# Side-chain replacements in a minibinder against 5-formyltetrahydrofolate cyclo-ligase

The starting design is a helical minibinder of 71 residues that rests its first and third helices against 5-formyltetrahydrofolate cyclo-ligase from Azospirillaceae.

Target sequence: MTAASSRTHDASLVPAAATGPDPVAPHPSAEEAARAAKKSVRTSARRVRAALELDRAAASKALADNFLDTLPKITDGLAPVGLTVAFYWPVGDEIDPRPLMHRAVATGIKGALPVCQAKGLPLLFRRWWPGTLLSPDIMGVPAPMEEAAPGGGAVVPDVVLVPLLAFDRRGRRLGYGAGFYDRTLAQLRRERAIQAVGIAFADQELDKVPCDAHDQALDWIVTERYAVRAGQRPKR

Starting design: MTEKKRQIIFEKSVKSIYFFAEMEVENGDITTQEEYDQALKERLEKLEKIMKEGTLQDLMDFFNDLFKKYF

Both helices meet a largely nonpolar stretch of target strand and loop running from S135 to M145. Binder E26 forms a salt bridge with target K119, and the backbone near the binder's C-terminus hydrogen-bonds to target R46 and R49. All structures and binding outcomes here come from a prediction model, not from measurement. Each variant is compared with the template, the best design up to that point.

## S16F

Binder S16, in helix 1, touches target I138 and hydrogen-bonds to the backbone of I138 and G140. With phenylalanine here, the variant ranks far lower than the starting design. The model cannot place it reliably on the target. The ring has no hydroxyl to offer and is probably too large to sit so near the target backbone.

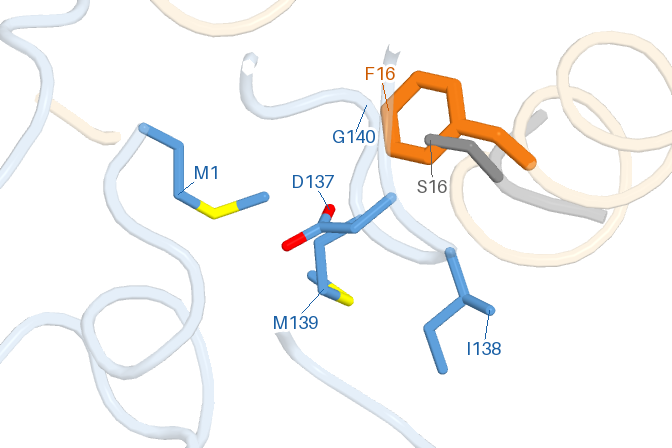
S16F, with the old side chain in gray, the new one in orange and target residues, including D137 to G140, in blue. Dashes in these pictures mark polar contacts in a single prediction; the text goes by what most predictions agree on, which may be fewer bonds.

## K69L

In helix 3, binder K69 hydrogen-bonds through its backbone to target R46. Leucine is predicted to weaken binding. No dependable bound arrangement emerges, and since leucine could make the same backbone bond, the contacts leave the loss unexplained.

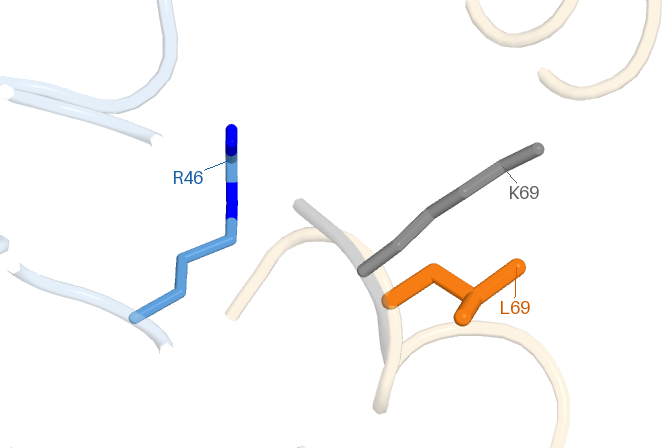
K69L beside target R46.

## I9S

Binder I9 lies in helix 1 against target S135 and P136. The serine variant comes out behind in the prediction. Its position on the target is uncertain, but a small polar side chain probably fails to cover the surface that isoleucine buries.

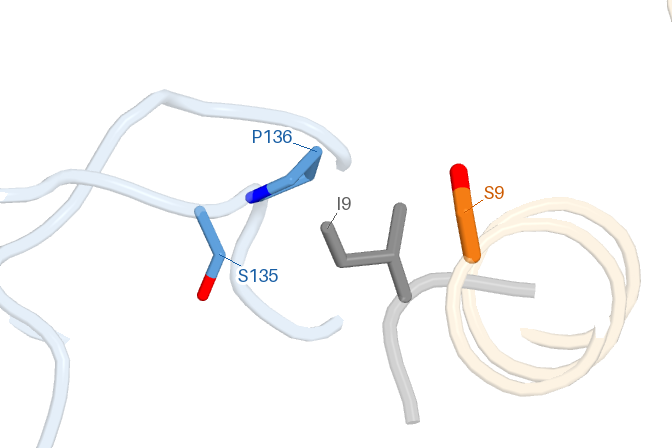
I9S with target S135 and P136.

## F67L

The ring of binder F67, in helix 3, rests on target M139. Replacement by leucine is predicted to strengthen binding greatly, and this variant becomes the template. L67 keeps M139 and also reaches target V91, G140 and V141, suggesting that a smaller aliphatic group settles where the ring fits poorly. Elsewhere, binder I8 gains target M145 and E147, while binder K5 leaves M145 and binder L59 leaves P136.

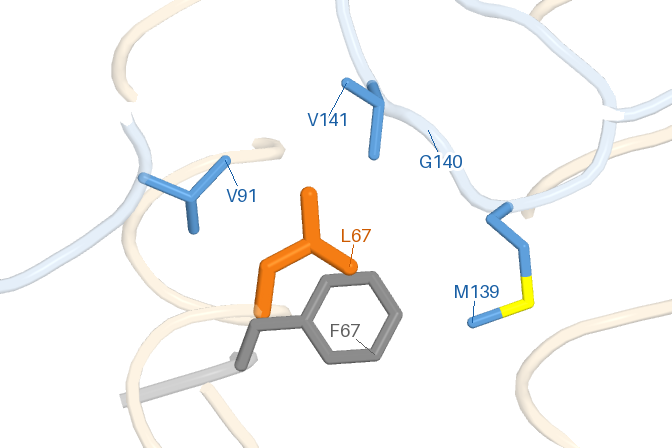
F67L among target V91, M139, G140 and V141.

## S16Q

In the new template, binder S16 still hydrogen-bonds to the backbone of target I138 and G140. Glutamine is expected to hurt badly. The variant has no trustworthy docked structure. Although glutamine can form hydrogen bonds, its amide probably extends too far to stand in for the serine hydroxyl.

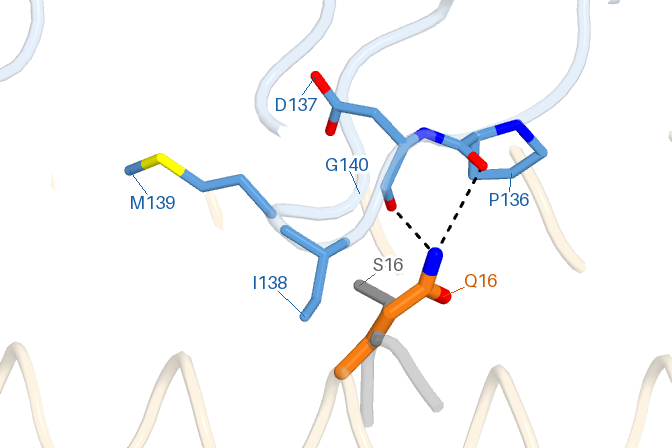
S16Q alongside target residues P136 to G140.

## N64I

Binder N64, in helix 3, hydrogen-bonds to the backbone of target G92. Isoleucine puts the variant far behind in the prediction. I64 touches target P142 instead, and helix 1 contacts shift, with binder I8 losing target M145 and E147. The new nonpolar contact apparently cannot make up for the lost polar link to the loop.

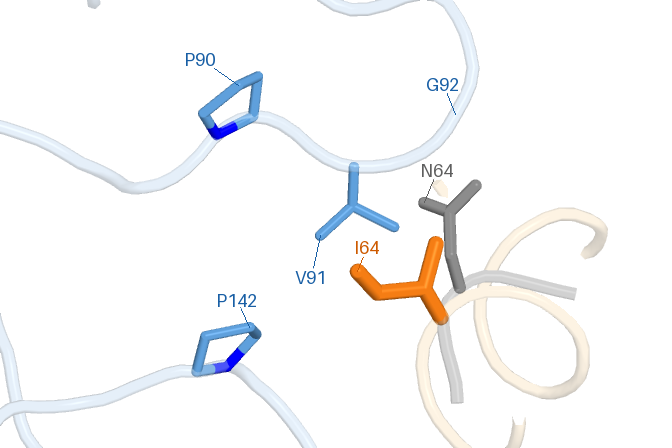
N64I with target P90, V91, G92 and P142.

## M60F

From helix 3, binder M60 contacts target W89 and P142. The phenylalanine variant ranks higher and is carried forward. F60 gives up W89 but lies across target L134, S135, P136 and P142, and binder L59 returns to P136. A flat ring likely suits this strand surface, since aromatic side chains often stack well on proline.

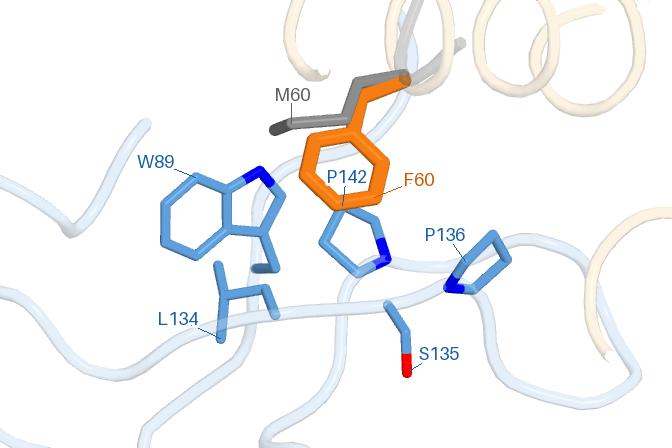
M60F with target W89, L134, S135, P136 and P142.

## L67I

Binder L67 now touches target V91, M139 and V141, having lost G140 with the previous replacement. Isoleucine is expected to help, so it joins F60 in the template. I67 recovers G140 and keeps the others, while binder K68 gains target G92 and binder F71 gains target M139 and V141. Branching nearer the backbone may let this end of helix 3 sit more snugly.

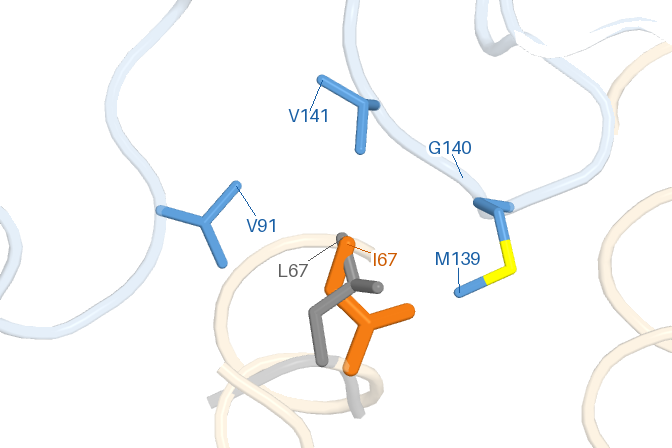
L67I among target V91, M139, G140 and V141.

## F60W

Binder F60 covers target L134, S135, P136 and P142. Enlarging it to tryptophan leaves the ranking about the same, and the template keeps phenylalanine. W60 covers the same residues, with some reshuffling of contacts elsewhere. Phenylalanine seems to supply as much aromatic surface as this patch can use.

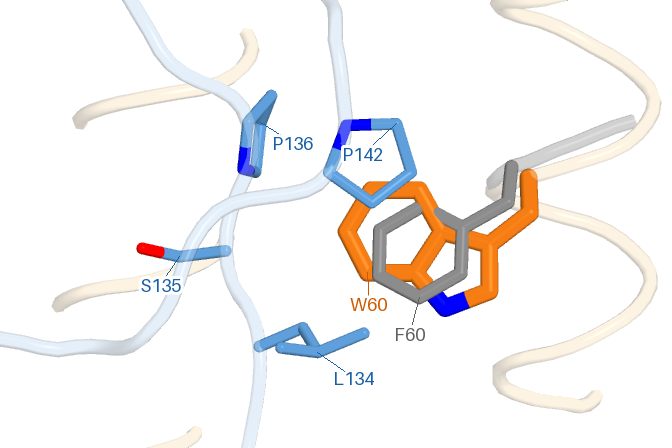
F60W against target L134, S135, P136 and P142.

## M23I

Binder M23, in helix 1, leans on target M139. The isoleucine variant comes out level in the prediction and is not kept. I23 holds the same contact, and binder N64 adds one with target V91. Either nonpolar side chain appears adequate here.

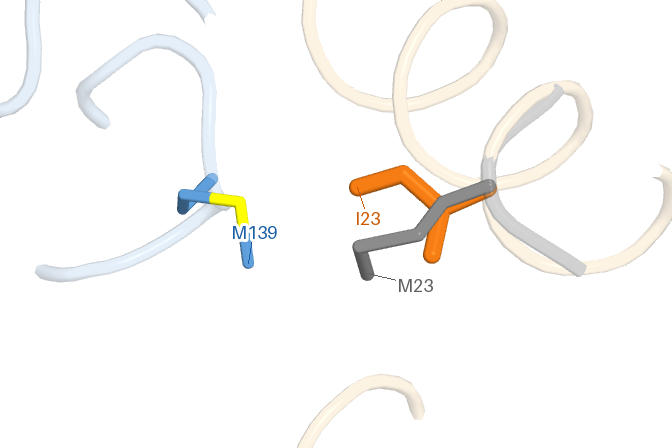
M23I next to target M139.

## S16D

The template's S16 touches target I138 and hydrogen-bonds to the backbone of I138 and G140. Aspartate is predicted to weaken binding sharply. D16 still touches I138, but the hydrogen bonds are gone. A carboxylate cannot donate as a hydroxyl does, and burying its charge is probably costly. Like phenylalanine and glutamine, it is also larger than serine.

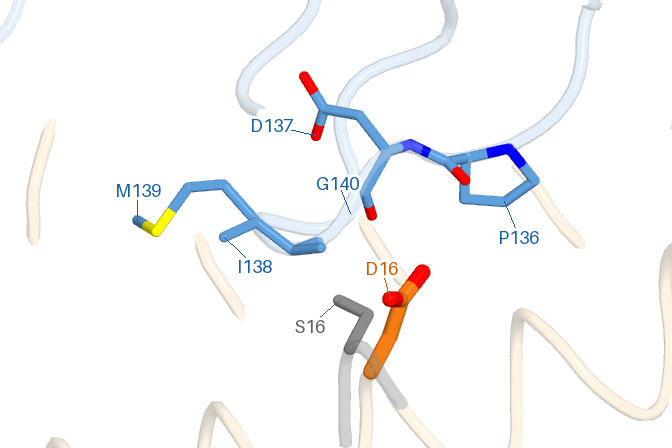
S16D alongside target residues P136 to G140.

## L59F

Binder L59, in helix 3, sits against target P136. With phenylalanine, the variant ranks lower. F59 makes no consistent contact with the target, binder M1 loses target L133, and binder I8 loses target E147. The ring may not fit beside binder F60 and F63, which already adjoin that proline.

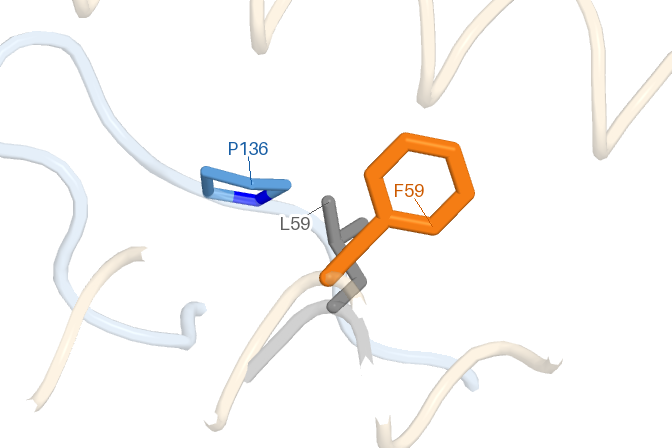
L59F near target P136.

## I9E

In the current template, binder I9 rests on target M145. Glutamate is expected to hurt considerably. E9 only grazes target S135 and P136, while binder M1 and K5 lose target L133 and binder I8 loses M145. Together with I9S, this suggests that a nonpolar side chain here holds the start of helix 1 against the target.

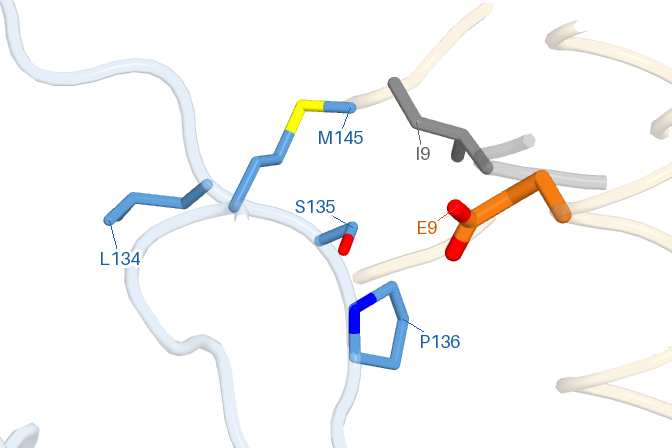
I9E with target L134, S135, P136 and M145.

## F19A

Binder F19, in helix 1, spans target K119, I138 and M139. Trimming it to alanine makes little difference to the ranking, and the template stands. A19 retains only I138, and binder S16 trades its bonds to I138 and G140 for the backbone of target D137. That trade may compensate, but the contacts do not clearly explain why the ring is dispensable.

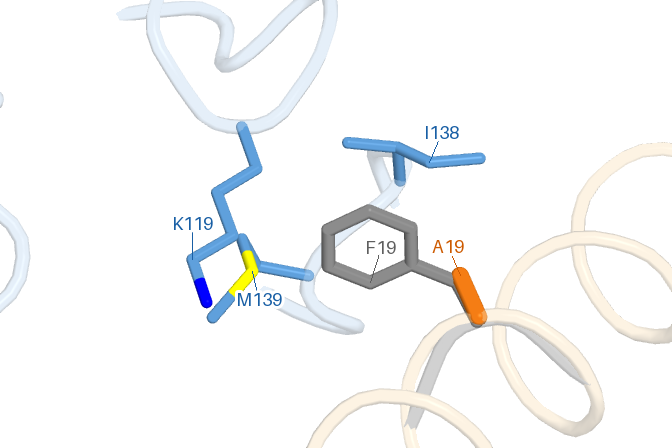
F19A with target K119, I138 and M139.

## K5T

Early in helix 1, binder K5 touches target L133. The threonine variant ranks about even with the template and is not adopted. T5 contacts target M145 instead, and binder M1 loses L133. These contacts at the rim seem to be exchangeable at little cost.

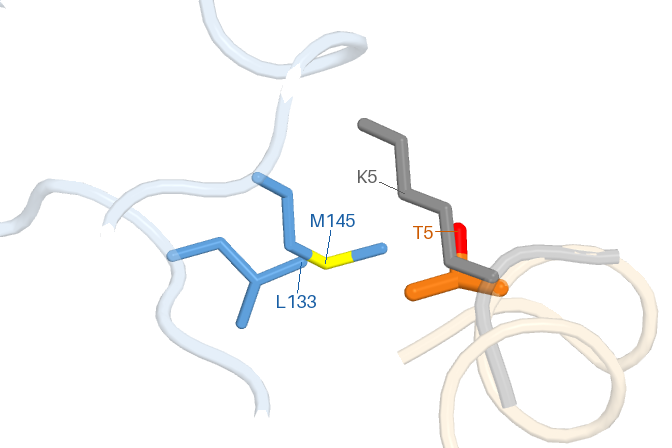
K5T with target L133 and M145.

## T31K

Binder T31 lies in a loop and has no lasting contact with the target. Lysine leaves predicted binding essentially unchanged, so threonine stays. K31 finds no regular partner either, which probably accounts for the neutral result.

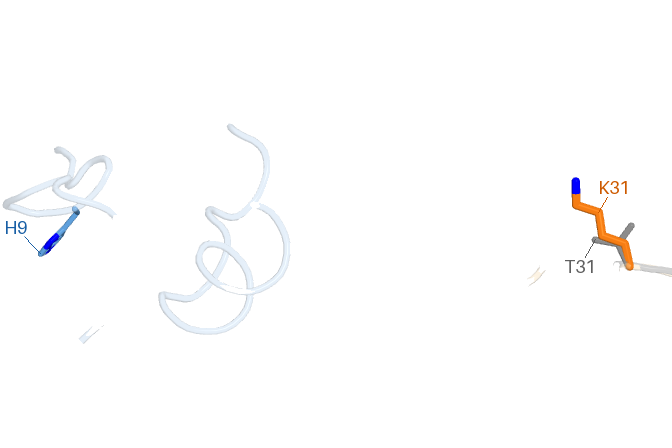
T31K, shown with target H9.

## The final design: M60F+F67I

The best design carries M60F+F67I, with position 67 reached by way of leucine. It ranks far higher than the starting design, and its interface is predicted with confidence.

Final design: MTEKKRQIIFEKSVKSIYFFAEMEVENGDITTQEEYDQALKERLEKLEKIMKEGTLQDLFDFFNDLIKKYF

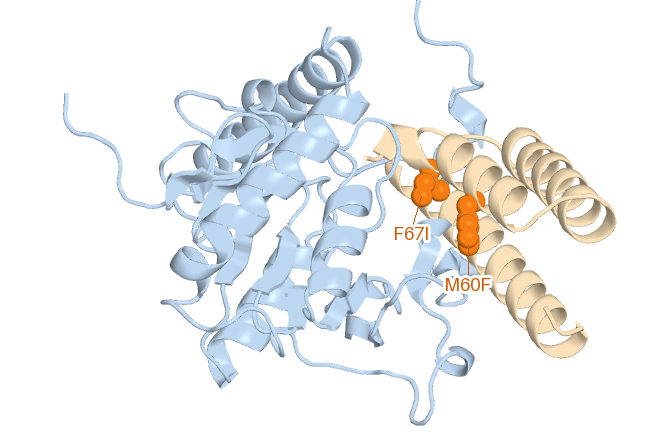
The whole final complex, with the target in pale blue, the binder in pale orange and the side chains changed by M60F+F67I as orange spheres.

Against this target, the predictions favor nonpolar side chains shaped to the surface around target P136 to P142. At binder position 67, facing target V91 and M139 to V141, isoleucine ranks above leucine, and leucine far above phenylalanine. At position 60, an aromatic ring over the target prolines is preferred to methionine, with no further gain from tryptophan. Isoleucine at 9 and leucine at 59 are also favored. Binder F63, F71 and the E26 salt bridge are part of the modelled interface, but no variant tests them.

The predictions also favor short polar side chains that hydrogen-bond to the target backbone: serine at binder position 16 and asparagine at 64. They disfavor larger or charged residues at 16, isoleucine at 64, polar residues at 9, phenylalanine at 59 and, for unclear reasons, leucine at 69. Binder positions 5, 19, 23 and 31 each tolerate the replacement tried, with no predicted gain.